A lysine stands at the end of an alanine-rich helix in the head decoration protein from Hyphomicrobiales. That helix and the loops beside it form the site for a 64-residue minibinder. All structures and outcomes here are computed predictions, and none comes from an assay.

Target: MGRALRTATWDEPTAVSDVLKSEKEGHFCRGVGVIKSGAGVCDIGLVLGKILTGAATATAKAGGNTGTGTVGAVAVNQGAKTGVYKVRFTAATVFQVLDPDGNVIGGNGATGTAFADDLGFTIAAGGTAFIAGDGFDITVAAGSGKLVAYDPTANDGSQIADSVLLHKVDATSADVAGAVILANGPAEISPAGLKWGANVTTQAHRDAALAVLAKKLILARQSA

Starting binder: SSQETIKVTLQLYGVKVGGKDLTIEDVKKLADKSSRKDDIIEALEALADMSGDENLMKLKKHLQ

Predicted structure:
């Protein structure tokens, strides 16, 4: 090698140099990801989040229930885990929810009352009452692992910053594979060169994203 | 503000927060109850280090 640079700015179109100020040569700071169809035109410097959870599907527990009540639509909230949540009745109208790791969450639930924790749902009573041991399994699917603009209003994991896009892509109508991202440091970025999705509306949103990137050693520095 | 930044961070990891200002003890309790405690603590520490904000630096010291 004719030179040894420990920190380098890559020689790409001036738009990359507006974002990436330095990158340690001895580390793999770039990665490759798939930008999800529907993400639209994504510019260099866009802060990305990753889709970690998918849809929730409710079914009666194995063996079925005595009670004829039903689970309404299930919302997957921020912080939800992938896997099976177990809803188990302890009395005719009272249930507990265990997360995929076996932790009791959200306190006691009640039929007719919205349960609101990792998941949001209401169980409606039926003509036949539930008994202790009745229940439902609510499966939260794993997310696609695809990238979208960091969106602090999302619930699927993309509300947590993951990476920074390093070239322009158009994911309006189809997934874009092979998208080059700044995935890890040590690297320095210019905060002025970053782009933000439409739902990033406050400095607190931007600071939260920068803190996550800093944990990955992607450091936002104002340069002189 | 440091209060808004703390609340947003907690909310991004699924912690429900109200409109009242959070004390350091409030933040510790909320983080300790979360299954995402380690992620929350790391994010709050990074925010403190990044900003140098006095309130966040105090919080960082008490999260140890």
């Amino acid at each position: 090698m004719g030179r040894a640079l420990r920190t380098a700015t890559w020689d790409e179109p001036t738009a990359v140099s507006d974002v990436l100020k330095s990158e340690k040569e001895g580390h793999f700071c770039r990665g490759v990801g798939v930008i999800k169809s529907g993400a639209g035109v994504c510019d260099i410097g866009l802060v990305l989040g990753k889709i970690l959870t998918g849809a929730a599907t409710a079914t009666a527990k194995a063996g079925g229930n005595t009670g004829t009540g039903t689970v309404g639509a299930v919302a997957v909230n921020q912080g939800a885990k992938t896997g099976v949540y177990k809803v188990r009745f302890t009395a005719a109208t009272v249930f507990q929810v265990l997360d995929p790791d076996g932790n009791v969450i959200g306190g006691n639930g009640a039929t007719g009352t919205a349960f609101a924790d990792d998941l949001g749902f209401t169980i409606a009573a039926g003509g036949t009452a539930f008994i202790a041991g009745d229940g439902f399994d609510i499966t939260v699917a794993a997310g696609s692992g695809k990238l979208v603009a960091y969106d602090p209003t999302a619930n699927d994991g993309s509300q947590i910053a993951d990476s920074v896009l390093l070239h322009k892509v158009d994911a309006t109508s189809a997934d874009v594979a092979g998208a080059v991202i700044l995935a890890n440091g040590p690297a320095e970025i210019s905060p002025a060169g970053l782009k933000w999705g439409a739902n990033v509306t406050t400095q607190a949103h931007r600071d939260a994203a920068l803190a996550v990137l800093a944990k990955k050693l992607i450091l936002a520095r104002q340069s002189a | 503000s440091s209060q808004e930044t703390i609340k947003v961070t907690l909310q991004l990891y699924g912690v429900k927060v109200g409109g009242k200002d959070l004390t350091i003890e409030d933040v510790k309790k909320l983080a300790d109850k979360s299954s995402r405690k380690d992620d929350i603590i790391e994010a709050l520490e990074a925010l403190a280090d990044m900003s140098g904000d006095e309130n966040l630096m105090k919080l960082k010291k008490h999260l140890q």

Each mutant is built from and compared with the reference, the best design so far, initially the starting binder.

Is predicted binding gained or reduced with L12V and Y13M? Reduced. In the binder loop after helix 1, L12 rests against target P152 and Q159 and hydrogen-bonds to Q159 through its backbone, while Y13 lies on target I160. The mutant has no reliable placement, and neither replacement can be blamed alone.

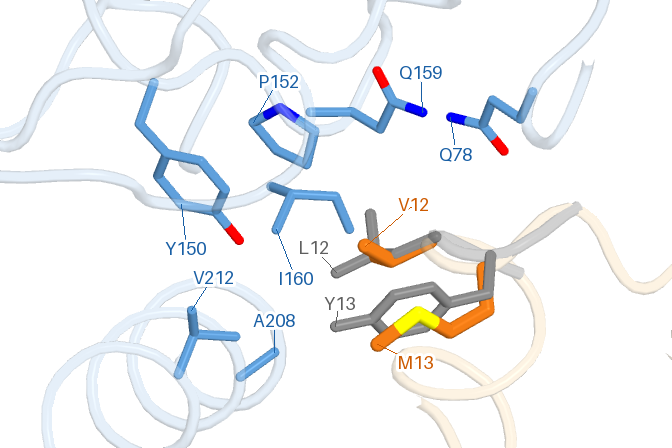
L12V and Y13M overlaid on the reference pose near target P152, Q159 and I160, with old side chains gray, new ones orange and target residues blue. Here and below, any dashes link polar atoms that lie close in one sampled model; only those that persist from model to model count as bonds in the text.

Would L12P tighten or loosen the modelled grip on the target? Loosen it greatly. No dependable pose remains to show what becomes of leucine's contacts with target P152 and Q159. Proline restricts the backbone, which this version of the binder may accommodate poorly.

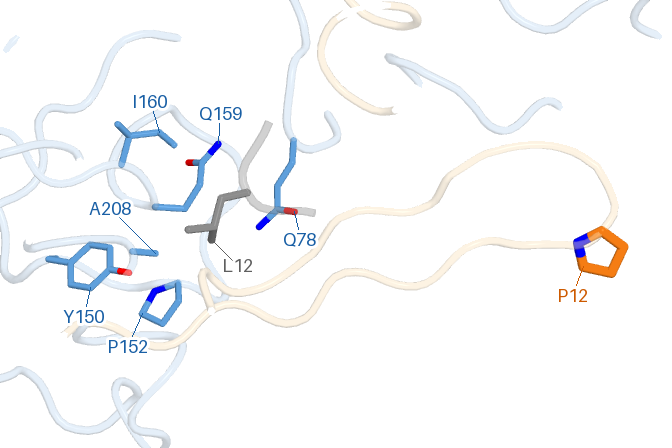
L12P overlaid on the reference pose near target P152 and Q159.

Is the G14D mutant predicted to be a stronger or weaker binder than the reference? Much weaker. Binder G14, in the same loop, only grazes target Q78 and G79, and the mutant cannot be placed with confidence. The loop may need glycine's small size or backbone freedom.

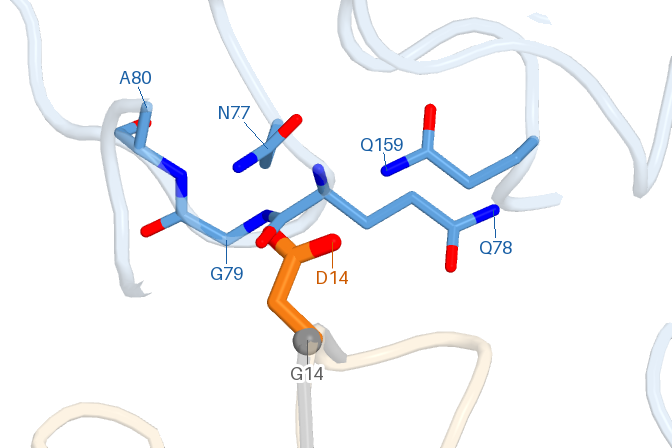
G14D overlaid on the reference pose near target Q78 and G79.

Is the mutant with T9N and L12A likely to gain or lose affinity? It is expected to lose affinity. Binder T9, in helix 1, brushes target A208, and alanine at binder position 12 removes most of the side chain that meets target P152. Either replacement could cost nonpolar contact, but the pose is too uncertain to tell.

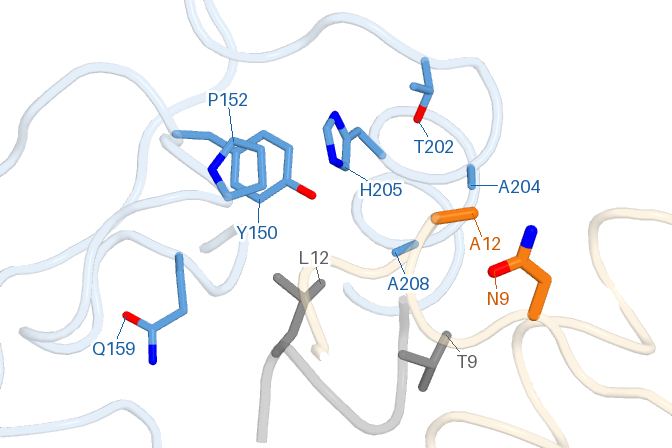
T9N and L12A overlaid on the reference pose near target P152, Q159 and A208.

With Q11R, would the binder hold the target more firmly? Yes, far more firmly, by prediction. Old and new side chains alike, in helix 1, only skim target Q78. Elsewhere, binder M50 gains contact with target A211, and binder L12 loses its backbone hydrogen bond to target Q159. These shifts do not explain so large a gain. Q11R is carried forward.

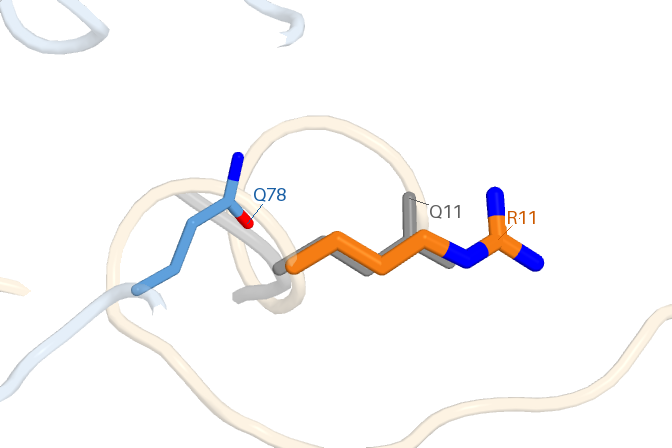
Q11R beside target Q78.

Is computed binding gained or reduced with E4K and E42F? Sharply reduced. In helix 1, lysine keeps little of E4's contact with target A204. In helix 3, phenylalanine leans on target A214 and K215 but cannot form E42's salt bridge to K215. Losing that charge pair may contribute, and a new contact between binder K16 and target D117 does not rescue the mutant.

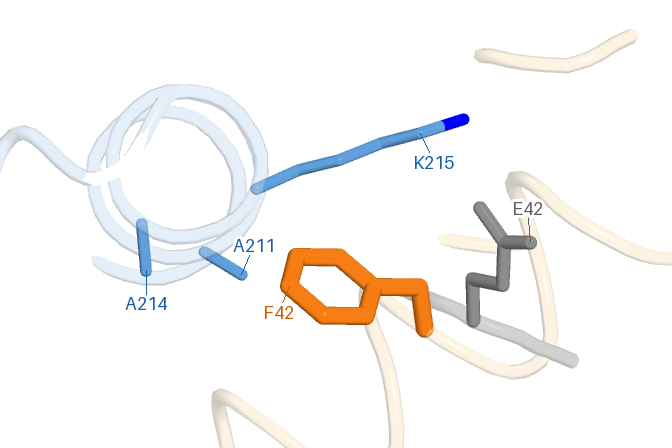
E42F beside target A211, A214 and K215.

Would V8A tighten or loosen the predicted grip? Loosen it considerably. Binder V8, in helix 1, sits against target A204 and H205, and with alanine there is no convincing pose. This reference seems to depend on valine's extra nonpolar bulk.

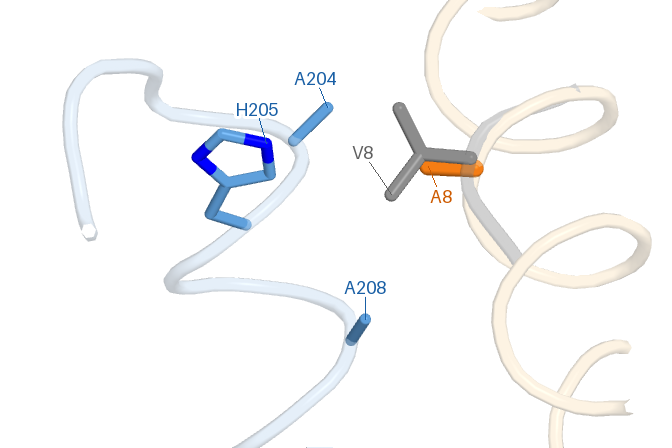
V8A overlaid on the reference pose near target A204, H205 and A208.

Is the M50A mutant a stronger or weaker binder in the model? Far weaker. Binder M50 reaches from helix 3 to target L210 and A211, whereas alanine makes no lasting contact. Although binder A46 now meets target K215, the long hydrophobic side chain appears to matter more.

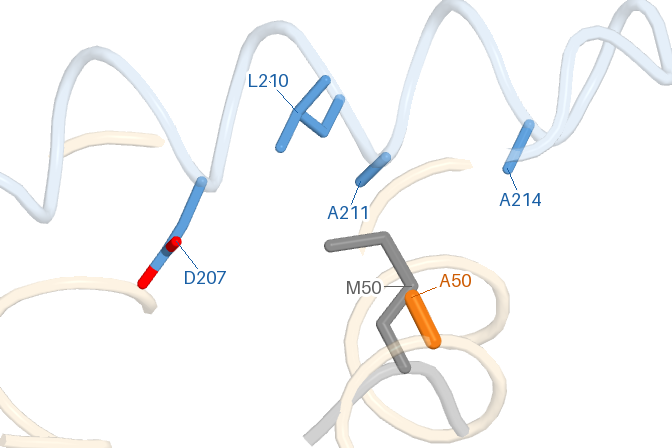
M50A beside target L210 and A211.

Is D39I likely to raise or lower affinity? It is predicted to lower it. Binder D39, in helix 3, forms a salt bridge with target K215, while isoleucine finds no stable partner. Binder E42 also loses its bridge to that lysine. Binder T5 and M50 gain contact with target D207, apparently too little to offset the lost charge pairing.

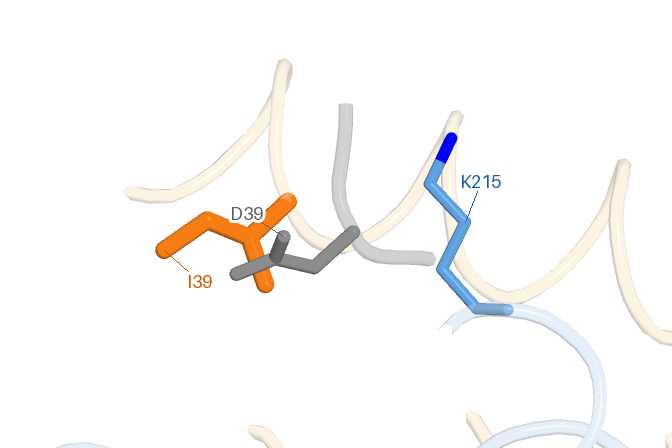
D39I beside target K215.

With Y13H and S35A, would the binder hold on more firmly? No, the modelled hold is much less firm. Both are binder loop positions: Y13 covers target I160, and S35 lightly touches target K81, D99 and N103. Histidine offers less hydrophobic surface and alanine lacks serine's hydroxyl, but the pose is unresolved and their effects cannot be separated.

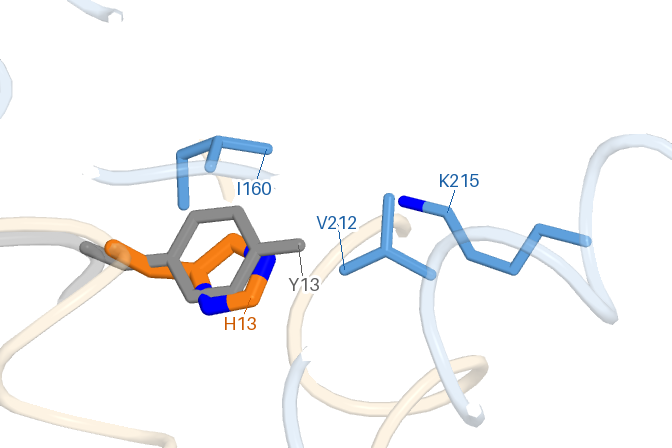
Y13H beside target I160, V212 and K215.

Is predicted binding gained or reduced with R36Y and L47I? Greatly reduced. Binder R36, in the loop before helix 3, hydrogen-bonds to the backbone of target G79 and A80, and binder L47 lies against target D207 and A211. The mutant has no trustworthy pose. Isoleucine branches close to the backbone and may fit helix 3 poorly, though this pair does not isolate it.

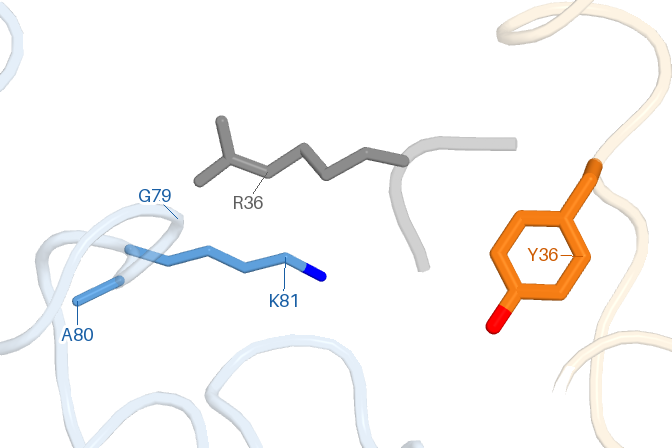
R36Y overlaid on the reference pose near target G79, A80 and K81.

Would L12N with L44F tighten or loosen the computed grip? Loosen it severely, leaving the placement uncertain. Asparagine puts a polar amide where binder L12 meets target P152. Binder L44, in helix 3, has no regular contact with the target, so any effect of phenylalanine might come through the binder's own fold.

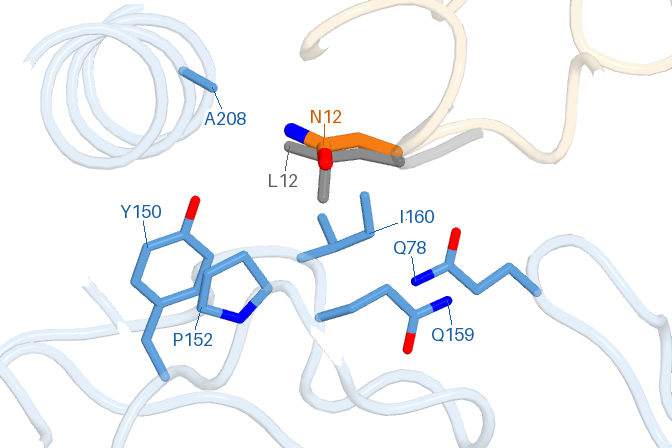
L12N overlaid on the reference pose near target P152 and Q159.

Is the mutant with T9I and R36Y a stronger or weaker binder than the reference? It is predicted to be far stronger. Binder I9 settles against target A208, which threonine only brushes. Binder Y36 keeps the hydrogen bonding to the backbone of target G79 and A80 and also presses against G79. Binder T5 gains contact with target A204, D207 and A208, while binder E42 loses its bridge to target K215 and binder L47 leaves target D207. Closer packing plausibly explains the gain, though neither replacement earns sole credit. Both are kept.

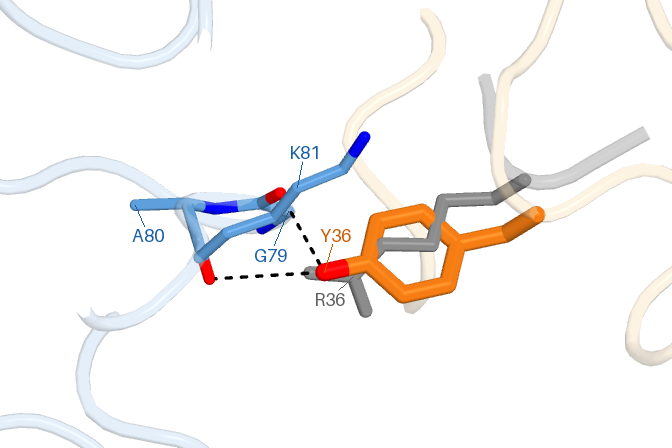
R36Y beside target G79, A80 and K81.

Is the mutant with L12P and E45V likely to gain or lose affinity? It is expected to gain affinity. Binder P12 gives up leucine's contact with target P152 but retains the packing and backbone hydrogen bond that this reference makes with target Q159. It adds contact with target I160 and a hydrogen bond between its backbone and that of target G79. Binder E4 gains contact with target A204, and binder Y13 loses a hydrogen bond to target K215.

Position 45, in binder helix 3, makes no sustained target contact either way. Since L12P alone harms the starting design, proline's fit probably depends on the intervening replacements or on V45. Both join the reference.

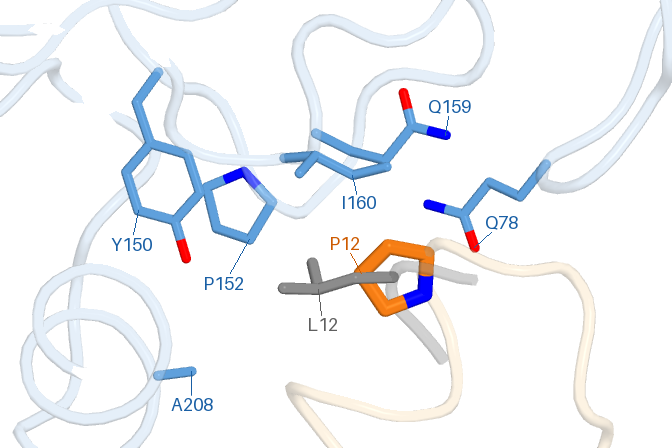
L12P beside target P152, Q159 and I160.

With R11Q and M57I, would the binder hold on more firmly? No, it is predicted to hold about as firmly as before. Binder position 11 still skims target Q78, position 57 in helix 4 stays off the interface, and binder E4 loses contact with target A204. Arginine may matter less by now, unless I57 compensates. The reference stays.

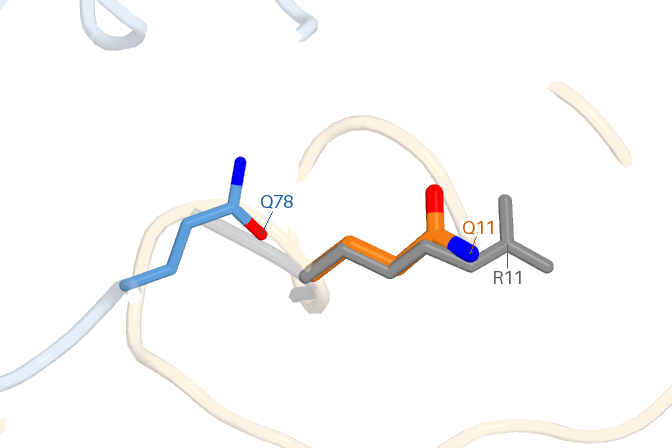
R11Q beside target Q78.

Is modelled binding gained or reduced with E42N and L47M? Heavily reduced. In binder helix 3, N42 still touches target K215 but has no charge to complement it, and M47 keeps leucine's contact with target A211 while adding D207. Binder T5 loses its contacts with target A204, D207 and A208. Weaker charge attraction or a displaced helix 1 could be responsible.

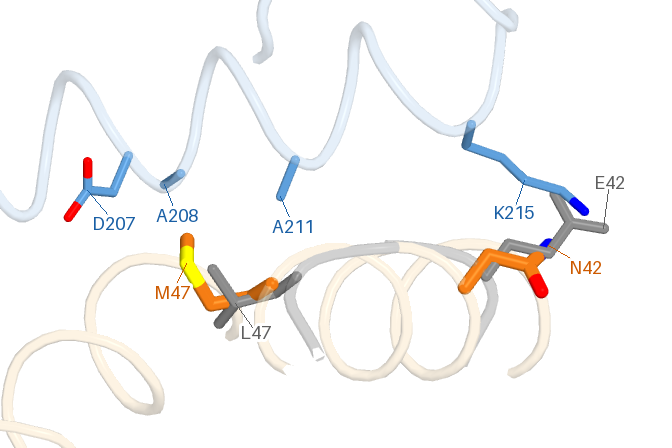
E42N and L47M beside target D207, A211 and K215.

Would V8A tighten or loosen the predicted grip of the present reference? Neither, likely. Alanine keeps valine's contact with target A204 but not with H205 or A208. Binder E4 also leaves target A204, and binder P12 loses its hydrogen bond to target G79 and its contact with target I160. These losses do not explain an even result. Perhaps the packing acquired since the earlier V8A mutant makes valine dispensable. The reference keeps V8.

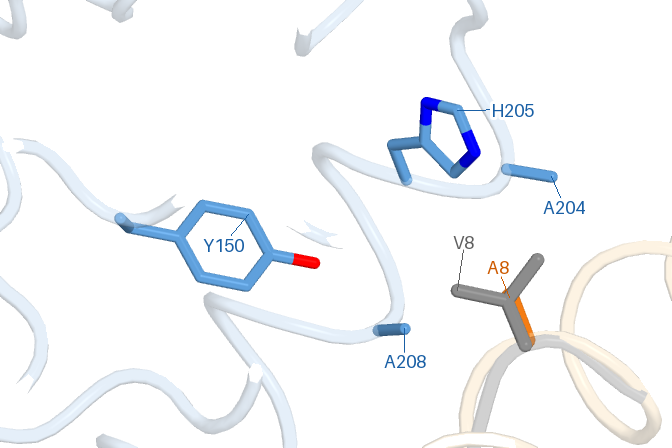
V8A beside target A204, H205 and A208.

The best design carries T9I, Q11R, L12P, R36Y and E45V. It has a confidently modelled interface and is predicted to bind far better than the start.

Final binder: SSQETIKVILRPYGVKVGGKDLTIEDVKKLADKSSYKDDIIEALVALADMSGDENLMKLKKHLQ

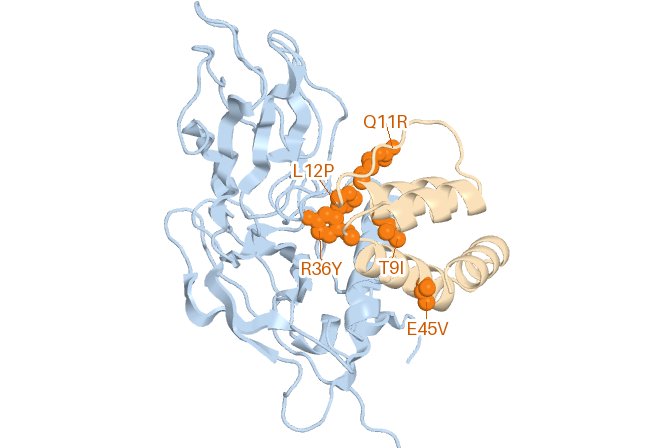
The final complex, with the target pale blue, the binder pale orange and side chains that differ from the start as orange spheres.

The predictions favor a binder that covers the target's helical alanines, A204, A208 and A211, with largely nonpolar side chains: T5, V8 and I9 from helix 1, and A46, L47 and a long M50 from helix 3. They favor acidic residues at binder positions 39 and 42, facing target K215. At the target's loops, they favor binder P12 and Y13 against Q159 and I160, and binder Y36 hydrogen-bonding to the backbone of G79 and A80. Arginine at binder position 11 helps the starting design for no evident structural reason.

They disfavor shortening binder M50, removing the negative charge near target K215, and putting aspartate at binder position 14. Proline at binder position 12 and alanine at position 8 depend on context, since each is costly in an early design and acceptable in a later one.